Side-chain changes at the interface of a nanobody and a Paracoccaceae protein

The starting design is a nanobody that sits against a partly helical surface of its target, a peptidoglycan binding-like domain-containing protein from Paracoccaceae. It makes contact mainly through CDR2 and the flanking framework, with one CDR3 tyrosine reaching in alongside. All structures and outcomes described here are computed predictions, and real binding may differ.

Target sequence: MINRRNILISAPAALLCAHAATAQSAGVTVEEVRAVFEQRDRGTRMMAQRGLQGEGYYTGPIDGAWGPGTAEAYRKLIASPRYQRHASGWTWSREAQVIDTLLFLNSDAFL

Starting nanobody: DVQLVESGGGLVQPGGSLRLSCAASESIVSKYSMAWYRQGPGEQRELVAVIYLGDIEAYADSVKGRFTISRDNAKNMVYLLMSNLRPEDTAVYYCNRYGGGPWGQGTQVTVSS

Predicted complex (target, then binder):
């Protein structure tokens, strides 16, 4: 069956709620992660950066500020085989997938 | 080894409410994202809710708006408040670290008139 209703939406602005980002049917985008990152309190933003630092993706300050270093760290995470294996089985809403991606390195029991 | 003890299940009518509790034998609740899973008769265990570090919550679509996950780090406890229960919520409910195992015995929830 080749009957799909997924629509590609590559919103140039922050994707405020990505419940139909069909170009991202294969994965969550860094721009989606940025949108939810910026909605968190500073402690949570710093915690996300600490996870990225612990995996070796991030070397900038742990200050809760989204900059090029944080964006690049999430690009590396999203491209990683471990993340891709996890994401291939994810069946929840796009919103839940983006939150899971934001905190992926803070949620794995083996980190 | 960490042991997880689920409790609070029981028989409830459709539309009713239950609060499930999960006691961990070690201080893991403040250190990991925690989750509730459920397994219905003849079904595979499925993820129901996650509470991430930073207290961000995510839910399966089938329970969103009806279930609330929470935790108490000081007591090393995780909770699942279930409201507006439906027969299809009938299952054994388990808690664990998100992505983790081993599993406890779980607690049976039966929604029936």

Residues are numbered sequentially along each chain rather than by an antibody scheme, and all mutations are in the binder. In CDR2, Y52 lies against target I99, D100 and L103 and hydrogen-bonds to D100, while L53 meets target M47 and N106 and I56 meets target R40 and L103. Binder L47, V50, A58 and A60 gather around W92, a tryptophan in a target loop, and binder K64 forms a salt bridge with target E95. From CDR3, Y98 touches target W90, D100 and S107 and also hydrogen-bonds to D100. Each round mutates the current lead, initially this design, and is compared with it.

Round 1 introduces L53Y+I56F, which ranks far worse. Two aliphatic CDR2 side chains, previously against target M47, N106, R40 and L103, become aromatic, and the nanobody can no longer be placed reliably. The rings may be too bulky for this patch, although neither mutation can be blamed individually.

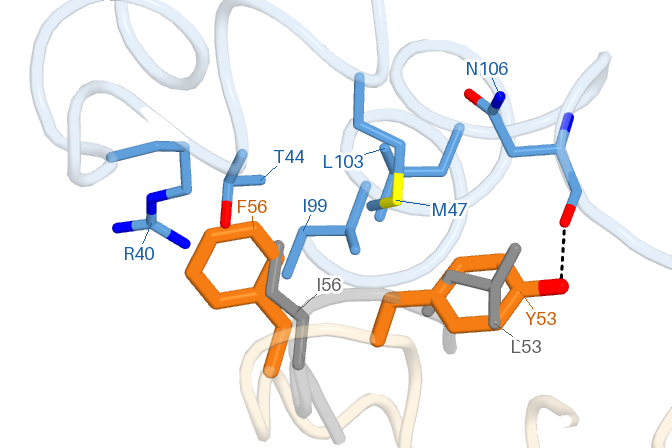
L53Y+I56F near target R40, M47, L103 and N106, with old side chains in gray, new ones in orange and target residues in blue. In every panel, a dashed line is a polar contact in that particular model; the text goes by what most predictions agree on, which may be fewer bonds.

In round 2, I56W+Y98H underperforms severely in silico. The pair puts a large indole where isoleucine met target R40 and L103, and removes the tyrosine hydroxyl that bonded to target D100. Either change could disrupt the fit, but the predicted pose is too uncertain to show new contacts.

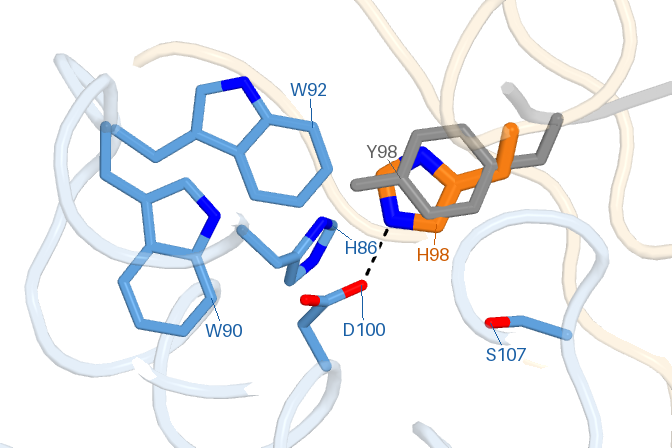
Y98H with target H86, W90, D100 and S107.

Round 3 tests Y52D+L53R, and the predicted effect is strongly negative. Charged residues replace side chains that covered target M47, I99 and L103, and no dependable pose emerges. Burying charge against these nonpolar residues is probably costly, and the new aspartate could also repel target D100, the tyrosine's former partner.

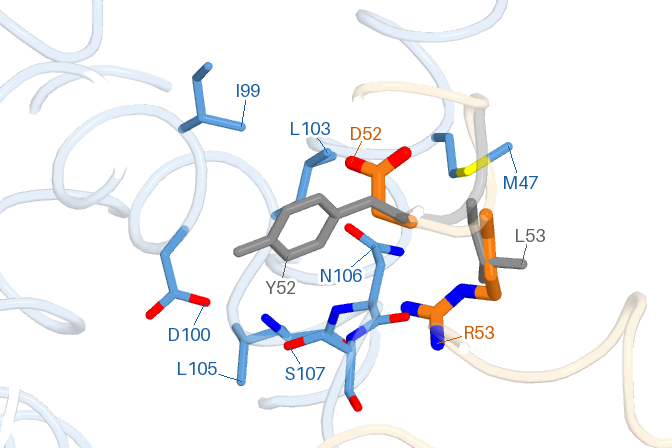
Y52D+L53R laid onto the earlier design's pose, beside target M47, I99, D100, L103 and N106.

With A58I in round 4, the modelled interaction gets much stronger. The CDR2 alanine touched only target W92, whereas isoleucine keeps that contact and extends to A96 and I99 on the adjacent helix. Its branched hydrocarbon appears to fill a nonpolar space between loop and helix that a methyl group cannot span. This variant becomes the current lead.

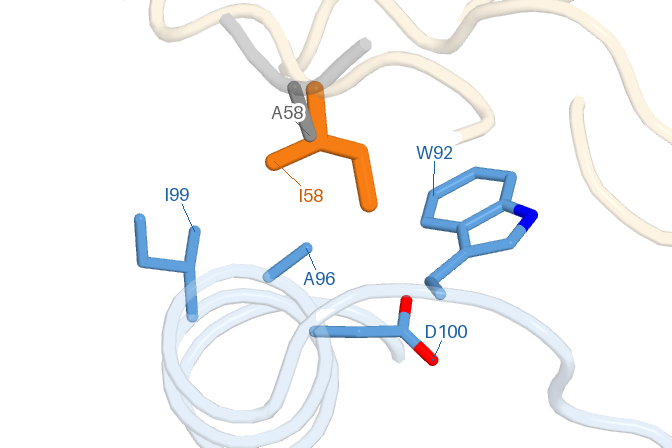
A58I with target W92, A96, I99 and D100.

Round 5 makes the CDR1 mutation S33A, which leaves the ranking essentially unchanged. Serine and alanine both only graze target N106 and S107, suggesting that the hydroxyl contributes little here. The mutation is not adopted in this round.

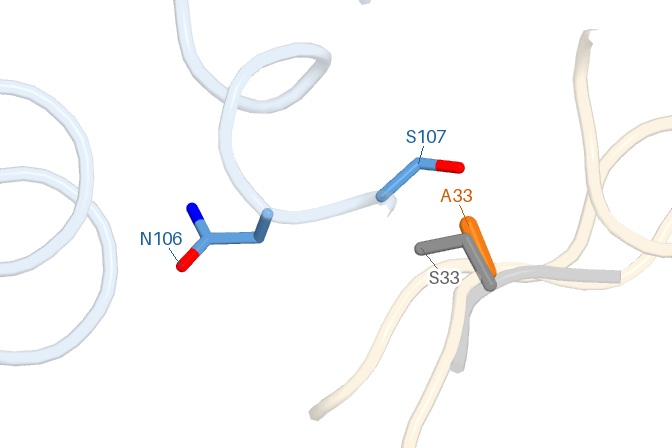
S33A beside target N106 and S107.

In round 6, Y52R+Y59T is predicted to destabilize the complex greatly. Binder Y59 had only marginal contact with target W92, while Y52 bonded to target D100 and rested on L103. The variant has no trustworthy pose. Loss of Y52 is a plausible cause, despite arginine's charge complementing D100, but the two mutations are not separated.

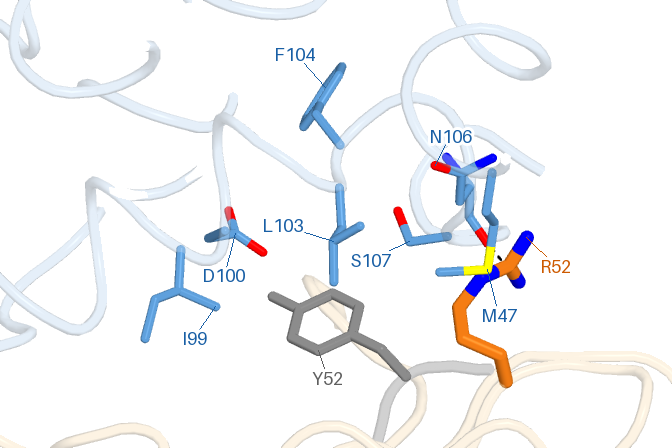
Y52R among target I99, D100, L103 and neighboring residues.

Y59F+Y98E, in round 7, ranks worse. Binder position 59 still just brushes target W92. At position 98, the tyrosine's hydrogen bonds to target D100 and S107 and its packing against F110 give way to a glutamate that touches and bonds to target H86. That carboxylate lies close to D100, so repulsion may offset the new bond. Binder D61 also loses contact with target S93.

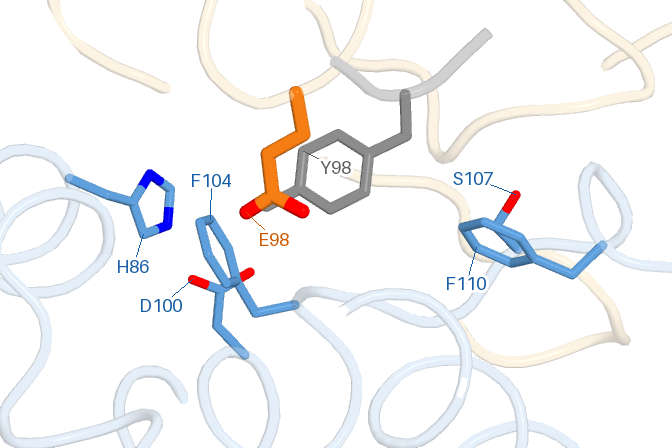
Y98E with target H86, D100, S107 and F110.

Round 8 introduces V29L, and the predicted effect is about neutral. Neither residue at this CDR1 position engages the target consistently. Binder V50 loses its contact with target W92 at no evident cost, and the current lead stays in place.

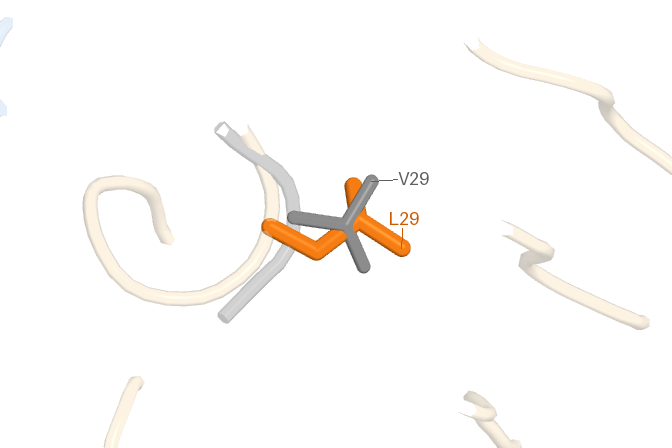
V29L, with no target residue close enough to be drawn.

Round 9 combines Y98W+G100Y, and the modelled interaction gets far weaker. Tryptophan lies against target H86 and S107 but lacks the tyrosine's hydrogen bond to target D100. Binder G100 skimmed target A109, and its replacement finds no lasting partner. Contacts from binder V50 and D61 to target W92 and S93 also disappear. Added aromatic bulk in CDR3 seems a poor substitute for specific polar contacts.

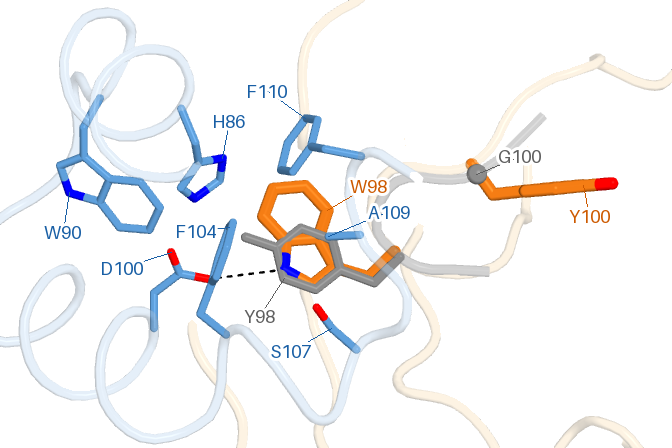
Y98W+G100Y near target H86, D100, S107 and A109.

In round 10, Y59W+G99D underperforms the current lead in silico. Position 59 remains at the fringe of target W92, while position 99 trades faint contact with target A109 and F110 for faint contact with S107. These small differences do not explain the decline, though losing glycine could restrict the shape of CDR3.

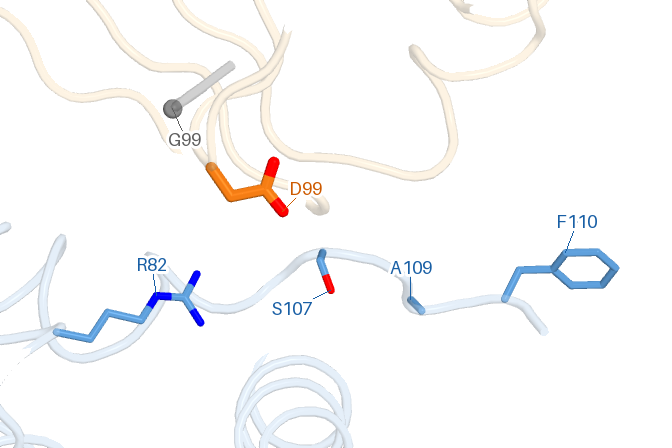
G99D with target R82, S107, A109 and F110.

Round 11 pairs S33A+I56V, which outperforms the current lead in silico. The smaller valine retains contact with target L103, and A33 now rests on target S107. Binder Y98 gains backbone-to-backbone hydrogen bonds with target D108 and A109 and packs against A109, although binder V50 loses target W92. Since S33A alone was neutral in the same background, the gain seems to need I56V, by itself or in combination, perhaps because trimming lets the surfaces settle closer. Both mutations are carried forward.

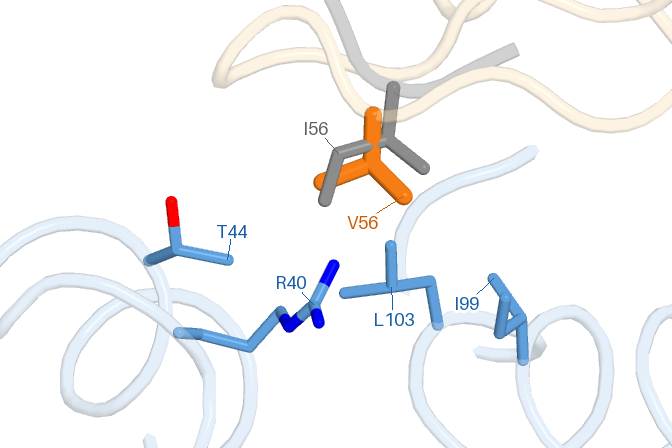
I56V beside target R40, T44, I99 and L103.

For G99H, in round 12, the predicted effect is large and negative. Glycine lay lightly against target D108 and A109, whereas histidine contacts target H86. Meanwhile the neighboring binder Y98 loses its backbone bonds to D108 and A109 and its packing on A109. This single mutation suggests that a bulky side chain at position 99 prevents the two backbones from pairing.

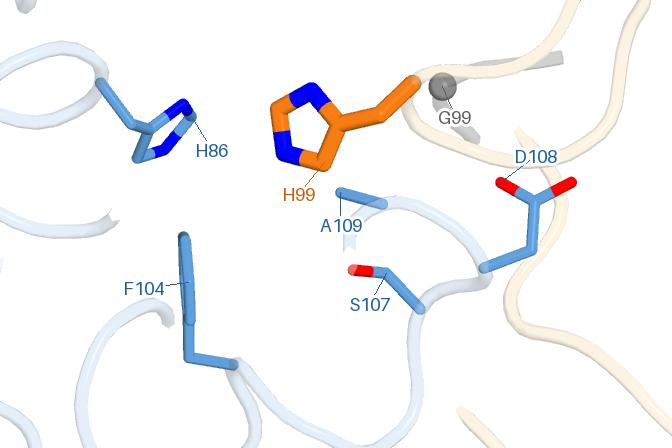
G99H with target H86, D108 and A109.

Round 13 tests Y98D alone, and it ranks far worse. The tyrosine's packing on target D100, S107 and A109 vanishes along with its side-chain and backbone hydrogen bonds, leaving a carboxylate near the acidic D100. As with glutamate in round 7, lost packing and charge repulsion probably act together.

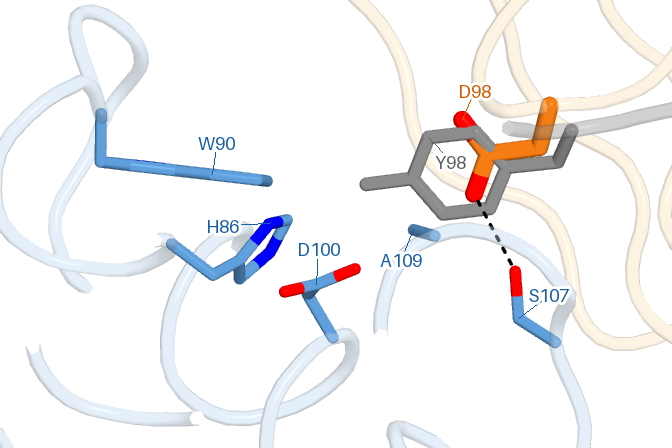
Y98D near target D100, S107 and A109.

In round 14, I28K+G99Y is predicted to destabilize the complex severely. Position 28 in CDR1 has no persistent target contact before or after. Y99 packs against target H86 and hydrogen-bonds to it, but binder Y98 again loses its backbone bonds to target D108 and A109, and binder D61 leaves target S93. The resemblance to G99H points toward position 99, without excluding an effect of I28K.

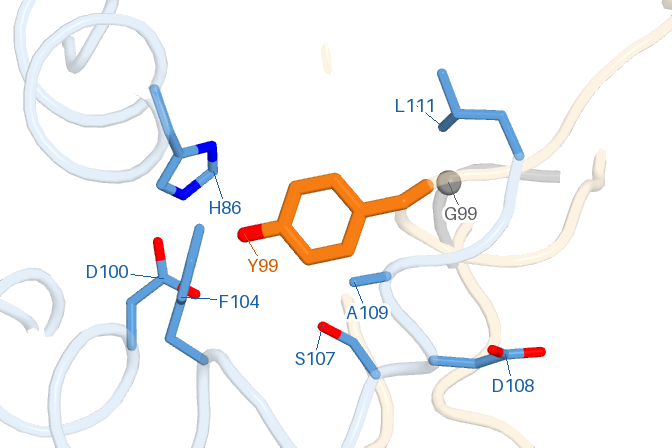
G99Y with target H86, D100, D108 and A109.

The modelled interaction gets weaker with I58R+R97K in round 15. R58 retains target W92, A96 and I99 and adds a salt bridge to D100, but gives up the isoleucine's contact with W90. K97 preserves the CDR3 salt bridge to target D108. Elsewhere, binder Y52 and Y98 gain packing while A33, A60 and D61 lose it. A charged residue may suit the nonpolar site around position 58 less well, though the lysine could also contribute.

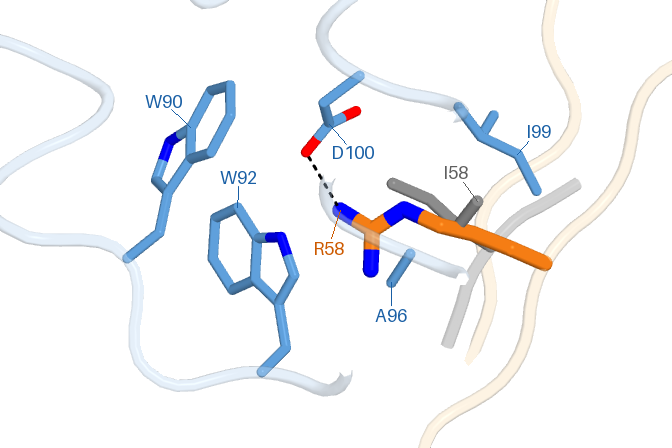
I58R among target W90, W92, A96, I99 and D100.

Round 16 introduces Y59L+Y98N, which underperforms by a wide margin in silico. Position 59 stays peripheral. Asparagine still hydrogen-bonds to target D100 and adds a backbone hydrogen bond involving target R82, but the tyrosine's packing and its pairing with target D108 and A109 are gone. The pose shifts, with binder Y52 and L53 gaining contacts and A33, I58 and D61 losing some. A bond to D100 is apparently insufficient without the ring's other interactions.

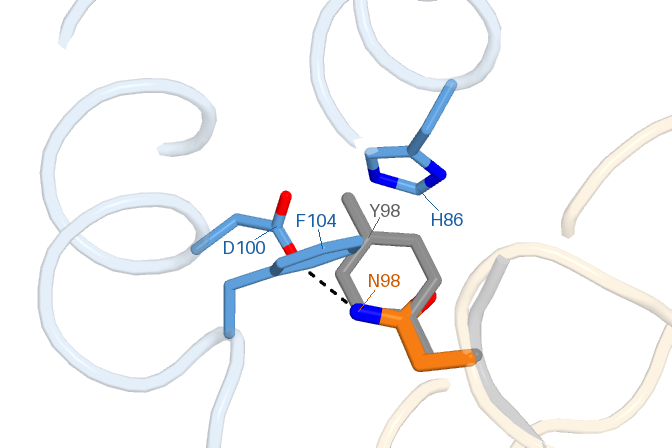
Y98N with the old binder laid onto the new pose, beside target H86, D100 and F104.

In round 17, Y32M+V50I is predicted to stabilize the complex. In CDR1, a tyrosine that only grazed target D108 becomes a flexible methionine resting on S107. In CDR2, isoleucine reaches target W92, which valine no longer touched consistently. Binder Y52 and R97 also gain packing on target D100 and D108, respectively. Both mutations plausibly improve the fit, though their shares are unknown, and both enter the current lead.

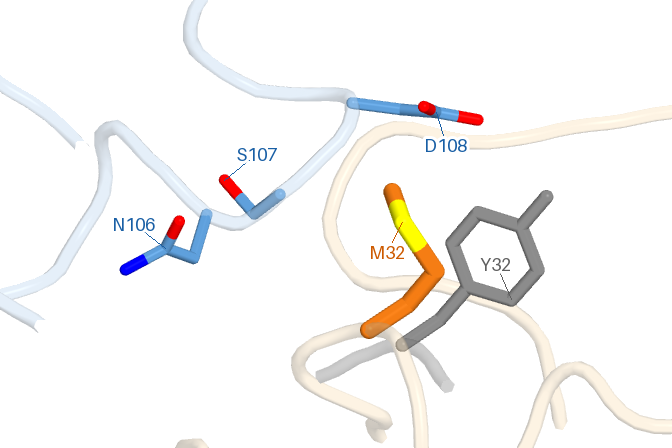
Y32M beside target N106, S107 and D108.

Round 18 tests R97S+G100R, and the predicted effect is negative. Serine still touches target D108 but offers a hydrogen bond in place of the salt bridge. The new arginine at binder position 100, like the glycine before it, hardly reaches D108, so the relocated charge does not appear to compensate. The pair is not retained.

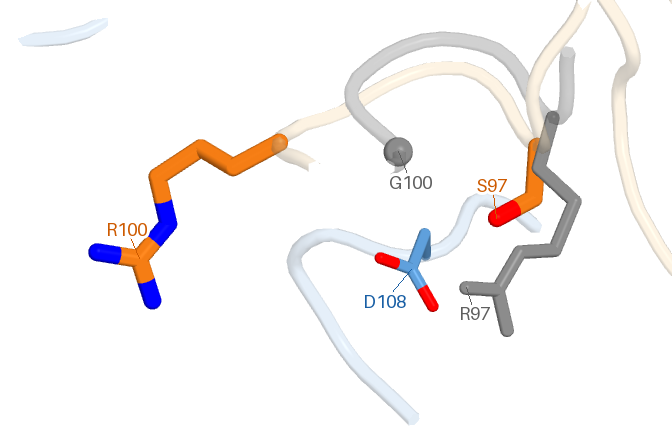
R97S+G100R with target D108.

The best design overall comes from round 17. It carries Y32M+S33A+V50I+I56V+A58I, ranks far better than the starting nanobody and has a confidently predicted interface.

Final nanobody: DVQLVESGGGLVQPGGSLRLSCAASESIVSKMAMAWYRQGPGEQRELVAIIYLGDVEIYADSVKGRFTISRDNAKNMVYLLMSNLRPEDTAVYYCNRYGGGPWGQGTQVTVSS

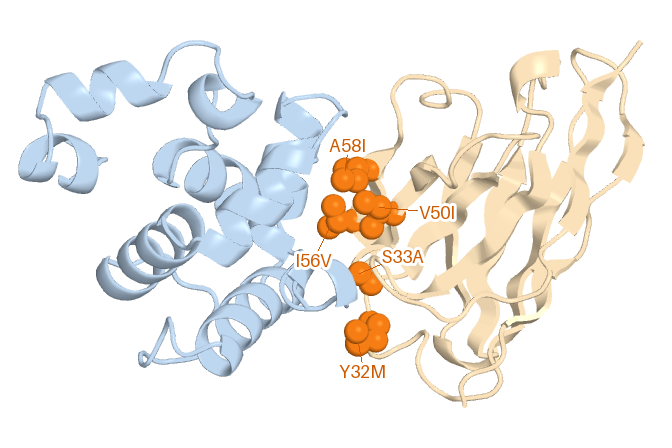
The whole final complex, with the target in pale blue, the binder in pale orange and side chains that differ from the start as orange spheres.

The predictions favor a binder that surrounds target W92 with aliphatic side chains, here L47, I50, I58 and A60. Isoleucine at position 58 has the clearest support, since it gives a large gain alone and links that tryptophan to target A96 and I99. Nearby, the favored design keeps Y52 bonded to target D100, L53 against target M47 and a compact V56 on target L103. In CDR1, M32 covers target S107, and the small A33 makes a backbone hydrogen bond with target N106. In CDR3, the predictions favor a positive residue at 97 for target D108, tyrosine at 98 to bond with target D100 while pairing with the backbone of D108 and A109, and glycine at 99, which appears to permit that pairing.

The changes most clearly disfavored are an acid at binder position 98 and a bulky residue at 99. Evidence from paired mutations also argues against charge at 52, 53 or 58, aromatic rings at 53 or 56, and the other tested replacements of Y98. Variants that reach target H86 from CDR3 consistently lose other contacts and rank worse, so the predictions favor preserving the polar contacts around target D100 and D108 while making modest adjustments to the nonpolar packing beside them.